Biochemist: The site on this putative bacterial HicB protein mixes hydrophobic side chains with acidic ones. How does a nanobody cover the greasy patches while accommodating the charges beside them?

The target sequence is: MIYKGYEAVIEYDEEDQILVGRVINTKDIIVFDGLSVDEIKQSFHQVIDEYLADCQQFNKTPSQMTSNQLT

The starting nanobody, numbered sequentially rather than by an antibody scheme, is: QVQLVETGGGLVQAGGSLRLSCAASGNTSRIKLMGWYRQAPGKQRELVAAITRRGGAVYADSVQGRFTISRDNAKNAVYLQMNSLTPEDTAVYFCNARDTLIILLGVDEDYWGQGTQVTVSS

The two are predicted to dock like this:
Amino acid sequence: MIYKGYEAVIEYDEEDQILVGRVINTKDIIVFDGLSVDEIKQSFHQVIDEYLADCQQFNKTPSQMTSNQLT
Amino acid sequence: QVQLVETGGGLVQAGGSLRLSCAASGNTSRIKLMGWYRQAPGKQRELVAAITRRGGAVYADSVQGRFTISRDNAKNAVYLQMNSLTPEDTAVYFCNARDTLIILLGVDEDYWGQGTQVTVSS
Repeated sequence: MIYKGYEAVIEYDEEDQILVGRVINTKDIIVFDGLSVDEIKQSFHQVIDEYLADCQQFNKTPSQMTSNQLT
Repeated sequence: QVQLVETGGGLVQAGGSLRLSCAASGNTSRIKLMGWYRQAPGKQRELVAAITRRGGAVYADSVQGRFTISRDNAKNAVYLQMNSLTPEDTAVYFCNARDTLIILLGVDEDYWGQGTQVTVSS
């Protein structure tokens, strides 16, 4: 799942019956969840927009990496 | 203001289990993310696990499959069940609460507990 160049992986949490997302191509930690595919897609877009706004507010350059550059 | 109180740390033999508890009090309505961090002597503090209000959880790779984070919304509490402990898990464990789902490294705008020592002997 990709939005504005950020990539997330989605996992199903069977105990809580919820979809959980985490961004994998940043050093910062970004998590989100949703009860459906549509909801978790909206949550992903919202949390990325909030991340970029937070970076601007704190004068921090948004982190973005590819997994190949982490070897 | 939010206050966090950790309990449940201690000494355990390798292969053993511990359950940490963290209770939040004060103005908790804005808390979106709670979690556990740990800091071993001479190392930087690292994320262990974090959980959203709805139970969405993330784990550090080093603890995936051994640790389980859970929450009790009625008590504003989170728990860390630590299984299959090794001496490498020895650290001070800190409860953390944030009013955002985002952890910006190097930005200190969250609430921390005092820490609880976990010691795993071989």

Structural biologist: Every structure and change in binding here is computed, not measured. Initially, CDR3 residues L101 and I103 make backbone hydrogen bonds with target V31 and I29, while I102 and L104 lie against a helix carrying Y51. In CDR2, R54 forms salt bridges with target D33 and E39.

Biochemist: In the opening round, does the binder attach better with L101I and E109W, both in CDR3?

Structural biologist: No, it is predicted to attach less well. L101 lay against target V31 and E109 against F58, but the variant has no reliable pose, so neither substitution can be singled out.

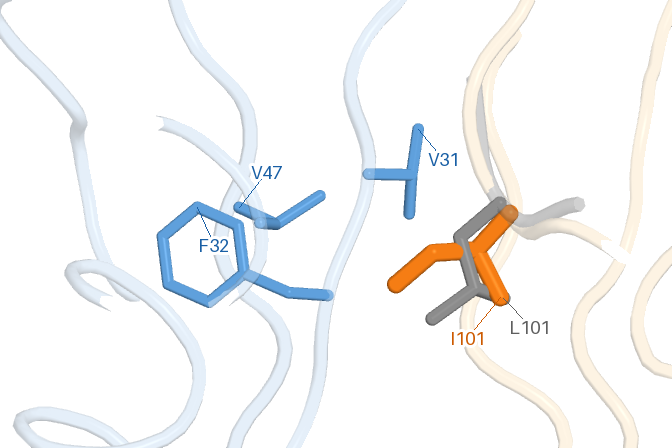
L101I near target V31, F32 and V47, with the old side chain gray, the new one orange and target residues blue. Only one of the repeated predictions is pictured each time, with dashes for its possible hydrogen bonds; the text counts only contacts that most of the models share.

Biochemist: Should I expect T28I in CDR1 with D110N in CDR3 to boost binding?

Structural biologist: Yes, a boost is predicted, and this becomes the incumbent, our best so far. Neither position touches the target consistently, before or after. Binder L104 gains target F58 and K60, while E109 loses F58. Shedding a negative charge may suit an acidic target, but the contacts leave the gain unexplained.

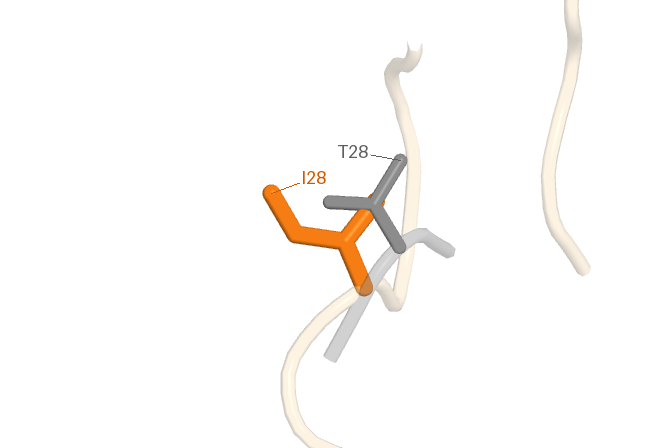
T28I, with no target residue close enough to draw.

Biochemist: Should G56A with L104I bind worse than the incumbent?

Structural biologist: No, it should bind better in the model, and both carry forward. In CDR2, G56 only grazed target V20 and D33, whereas alanine's methyl rests on them. I104 keeps target D28, Y51, D54 and K60, trading F58 for C55. Either change could improve the fit.

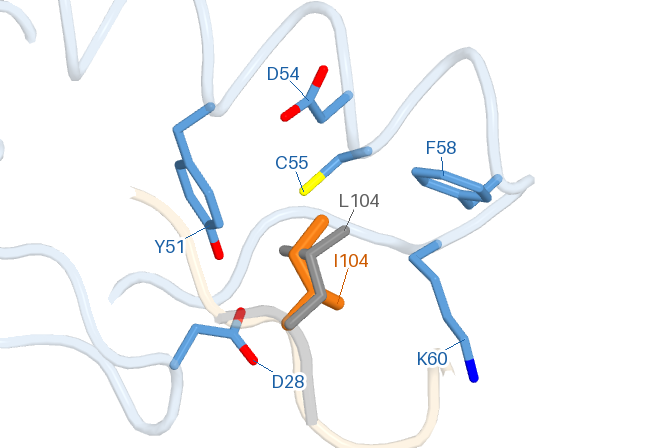
L104I among target D28, Y51, D54, C55, F58 and K60.

Biochemist: Up, down or flat for A57D in CDR2?

Structural biologist: Up, by prediction, so it stays. Alanine hardly reached target V20; aspartate forms a salt bridge with target R22, accompanied by a backbone hydrogen bond. Binder V58 also settles against target I29. Pairing with that arginine probably explains why an acid works here.

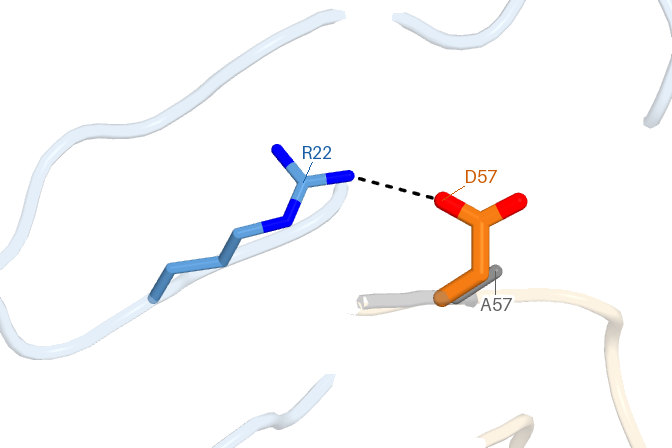
A57D beside target R22.

Biochemist: Does it attach better with I104L and V107D in CDR3?

Structural biologist: No, modelled attachment is far weaker. Position 104 loses target D54 and C55. V107 lay against target F58 and K60, but aspartate only brushes K60. Earlier designs tolerated leucine at 104, so I suspect the charge replacing a hydrophobic contact, though neither is isolated.

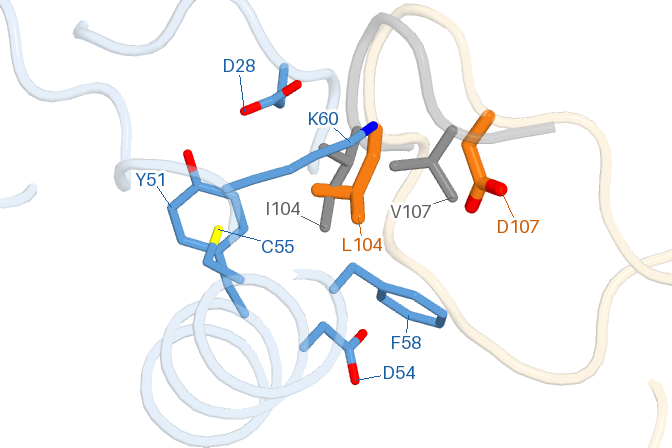
I104L and V107D near target Y51, D54, F58 and K60.

Biochemist: Should I expect a boost from I102K with E109Y?

Structural biologist: No, expect a steep decline, with no dependable pose. I102 nestled against target I30, V47, E50 and Y51, while E109 skimmed F58. Burying lysine in that largely hydrophobic patch is plausibly costly, although tyrosine may contribute.

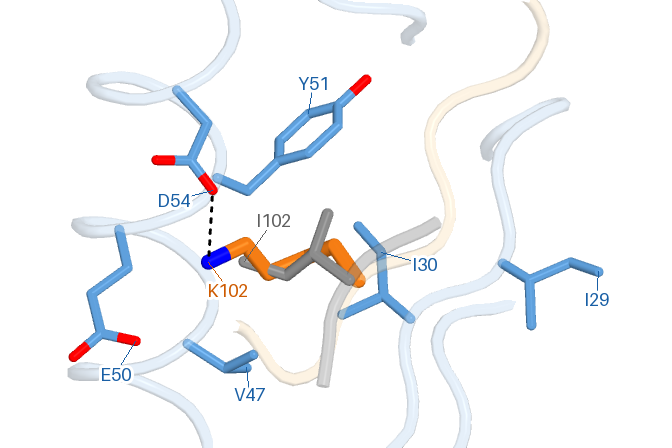
I102K near target I30, V47, E50 and Y51.

Biochemist: Would A56W bind worse than the incumbent?

Structural biologist: Yes, far worse in the prediction. Alanine touched target V20 and D33; tryptophan touches V20, R22 and V31. Binder L101 regains V31, but T52 loses its hydrogen bond to D33 and R54 its salt bridge to E39. The bulky ring apparently displaces CDR2's polar network.

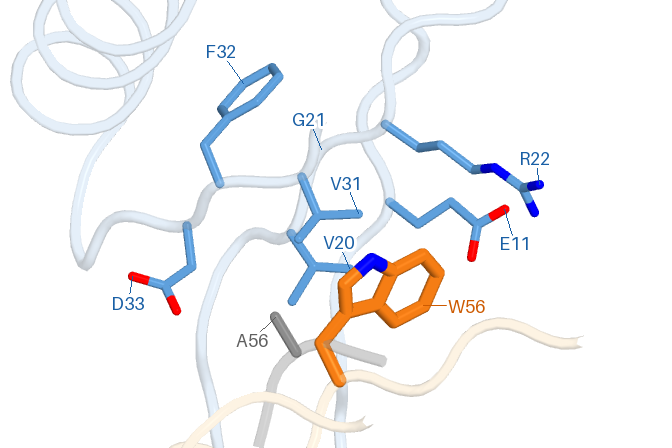
A56W near target V20, R22, V31 and D33.

Biochemist: Which way does binding go with G55E in CDR2 and I103T in CDR3?

Structural biologist: Sharply down, as computed. G55 lightly touched target D13, D16 and I18; glutamate puts like charge beside D16. Binder D57 loses R22 and approaches target D13, suggesting further repulsion. T103 keeps the backbone bond and packing with target I29, though it is less hydrophobic. Both could contribute.

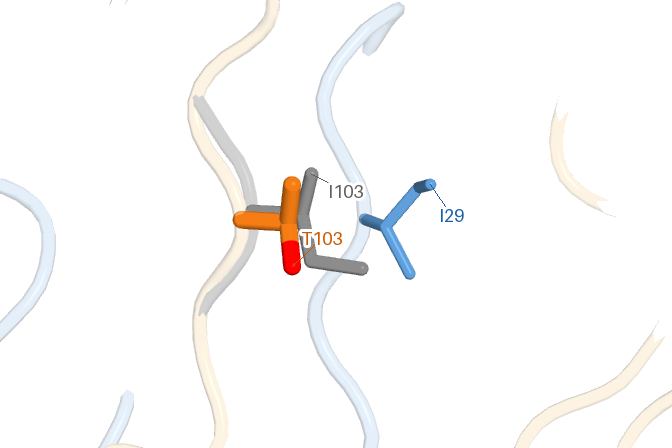
I103T beside target I29.

Biochemist: Does L101M help the binder attach?

Structural biologist: No, predicted attachment weakens. Leucine and methionine both lie against target F32, so the contacts don't explain it.

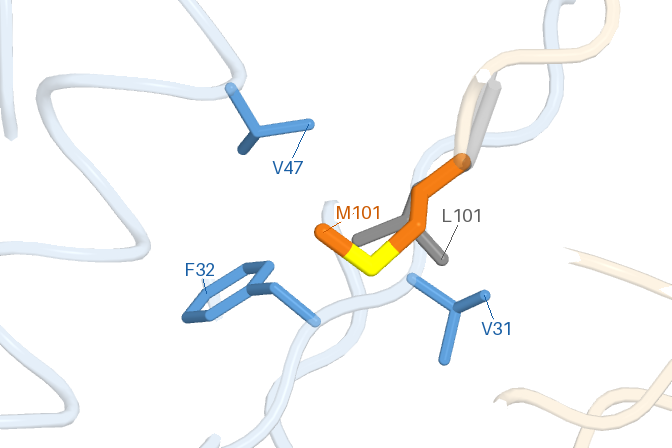
L101M near target V31, F32 and V47.

Biochemist: Is a boost likely from A56E with G106D in CDR3?

Structural biologist: No, expect a large decline, and no trustworthy pose emerges. A56 sat against target V20 and D33, and G106 grazed K60. Glutamate might crowd and repel D33, but its effect is inseparable from the aspartate's.

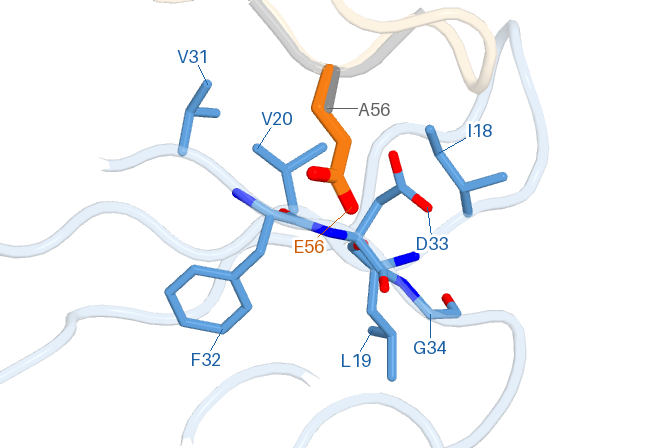
A56E, laid onto the earlier design's pose, near target V20, V31 and D33.

Biochemist: Should the CDR3 pair L105K and V107I bind worse than the incumbent?

Structural biologist: No, it is predicted to bind better and takes over. K105 gives up leucine's packing on target K27 but keeps the backbone hydrogen bond to D28. I107 covers target F58 and K60, as valine did. Positive charge near an acidic surface or extra hydrophobic bulk might help, but no new contact settles it.

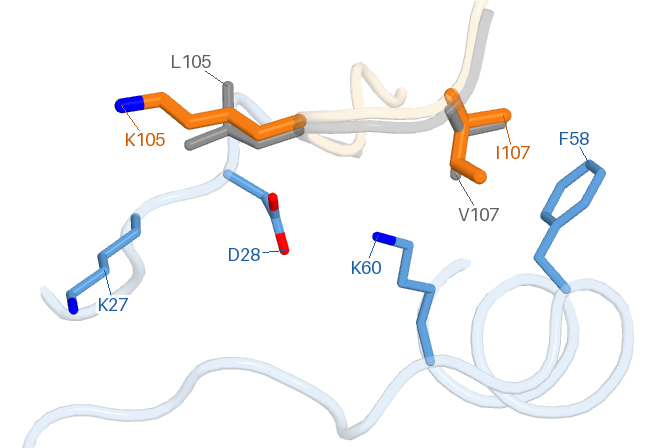
L105K and V107I near target K27, D28, F58 and K60.

Biochemist: Up, down or flat for E109T?

Structural biologist: Flat, by prediction, so E109 stays. Glutamate rested on target F58 but sat near the like-charged D54. Threonine removes that charge and scarcely reaches F58, so the effects may cancel.

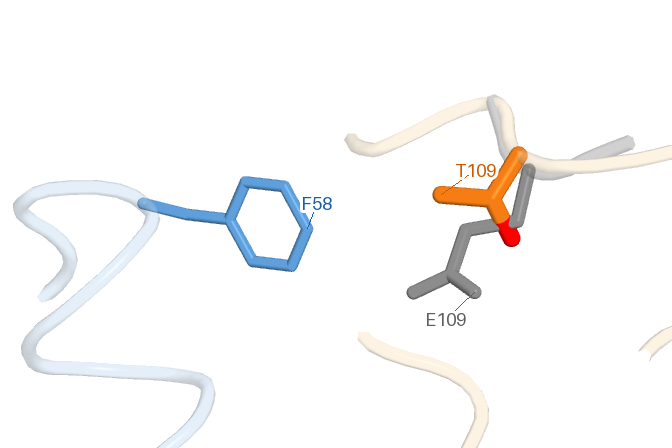
E109T beside target F58.

Biochemist: Is attachment better after G55K with I104V?

Structural biologist: No, it is predicted to be much poorer. Lysine lies against target D16, which glycine only skimmed, but forms no salt bridge. The shorter valine keeps target D28 and Y51 and loses D54. Lost packing or a need for glycine's flexibility could be responsible.

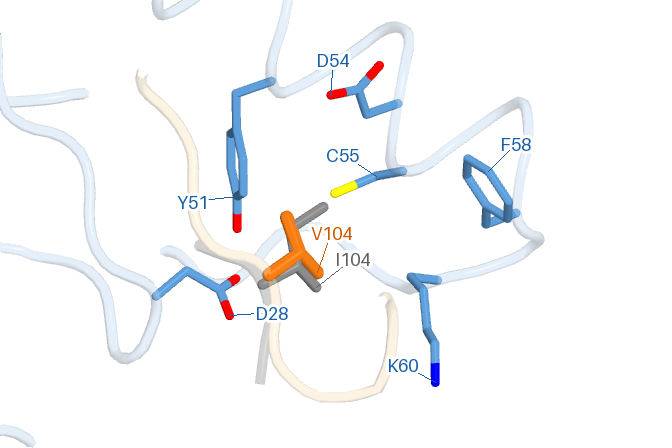
I104V near target D28, Y51 and D54.

Biochemist: Should I expect R54N to boost binding?

Structural biologist: No, expect a decline. Asparagine still touches target I18 and D33, and hydrogen-bonds to D33, but arginine's salt bridges to D33 and E39 disappear. Binder A56 also loses D33. A short, neutral amide seems a poor replacement for a long cation spanning both acids.

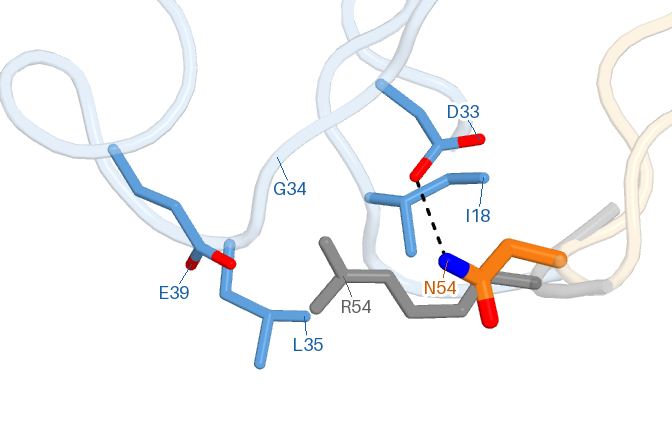
R54N near target I18, D33 and E39.

Biochemist: Would I103Q with I104F bind worse than the incumbent?

Structural biologist: Yes, far worse as modelled, with no convincing pose. I103 held target I29, and I104 lay against D28, Y51 and D54. Either a polar amide or an oversized ring could unsettle this stretch.

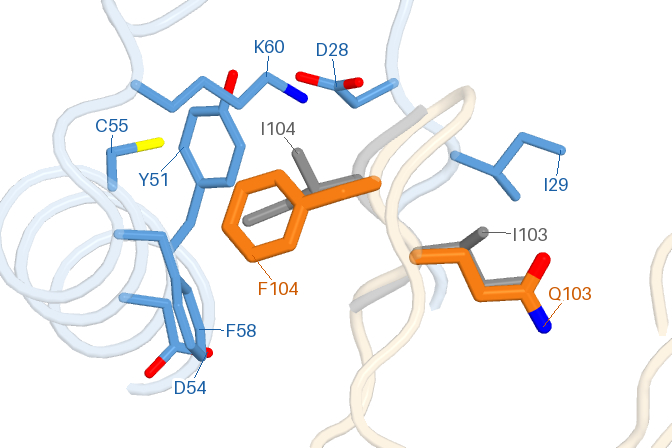
I103Q and I104F near target D28, I29, Y51 and D54.

Biochemist: And which way for I103N alone?

Structural biologist: Far down in the prediction, again without a reliable pose. Isoleucine both packed against target I29 and bonded to its backbone. Asparagine could make that bond too, so the hydrophobic side chain probably matters, consistent with the threonine and glutamine rounds.

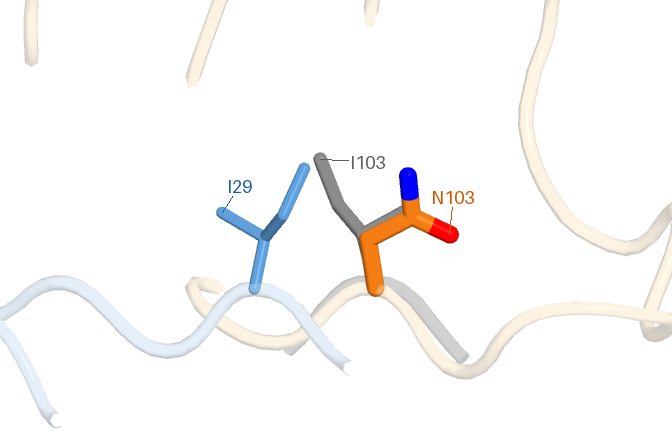
I103N beside target I29.

Biochemist: Which design is best overall?

Structural biologist: The one carrying T28I, G56A, A57D, L104I, L105K, V107I and D110N. It has a confidently modelled interface and is predicted to bind far better than the start.

Its sequence is: QVQLVETGGGLVQAGGSLRLSCAASGNISRIKLMGWYRQAPGKQRELVAAITRRGADVYADSVQGRFTISRDNAKNAVYLQMNSLTPEDTAVYFCNARDTLIIIKGIDENYWGQGTQVTVSS

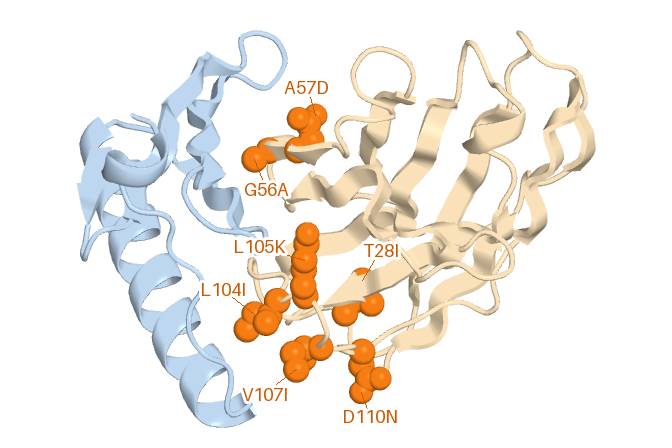
The final complex, with the target pale blue, the binder pale orange and side chains that differ from the start as orange spheres.

Biochemist: So what does this target want from a binder?

Structural biologist: The predictions favor an aliphatic CDR3: leucine at 101 against target F32, and isoleucines at 102 against V47 and Y51, 103 against I29, 104 against Y51 and D54, and 107 against F58. Backbone hydrogen bonds from 103 and 105 engage target I29 and D28. In CDR2, they favor matched charges, R54 with target D33 and E39 and D57 with target R22, around a small A56, with T52 hydrogen-bonding to D33.

They argue against bulk at 56, a polar residue at 103, methionine at 101 and losing arginine at 54. Charges at 55, 102 or 107, an acid at 56, and valine or phenylalanine at 104 also look unfavorable, though that evidence comes only from paired substitutions.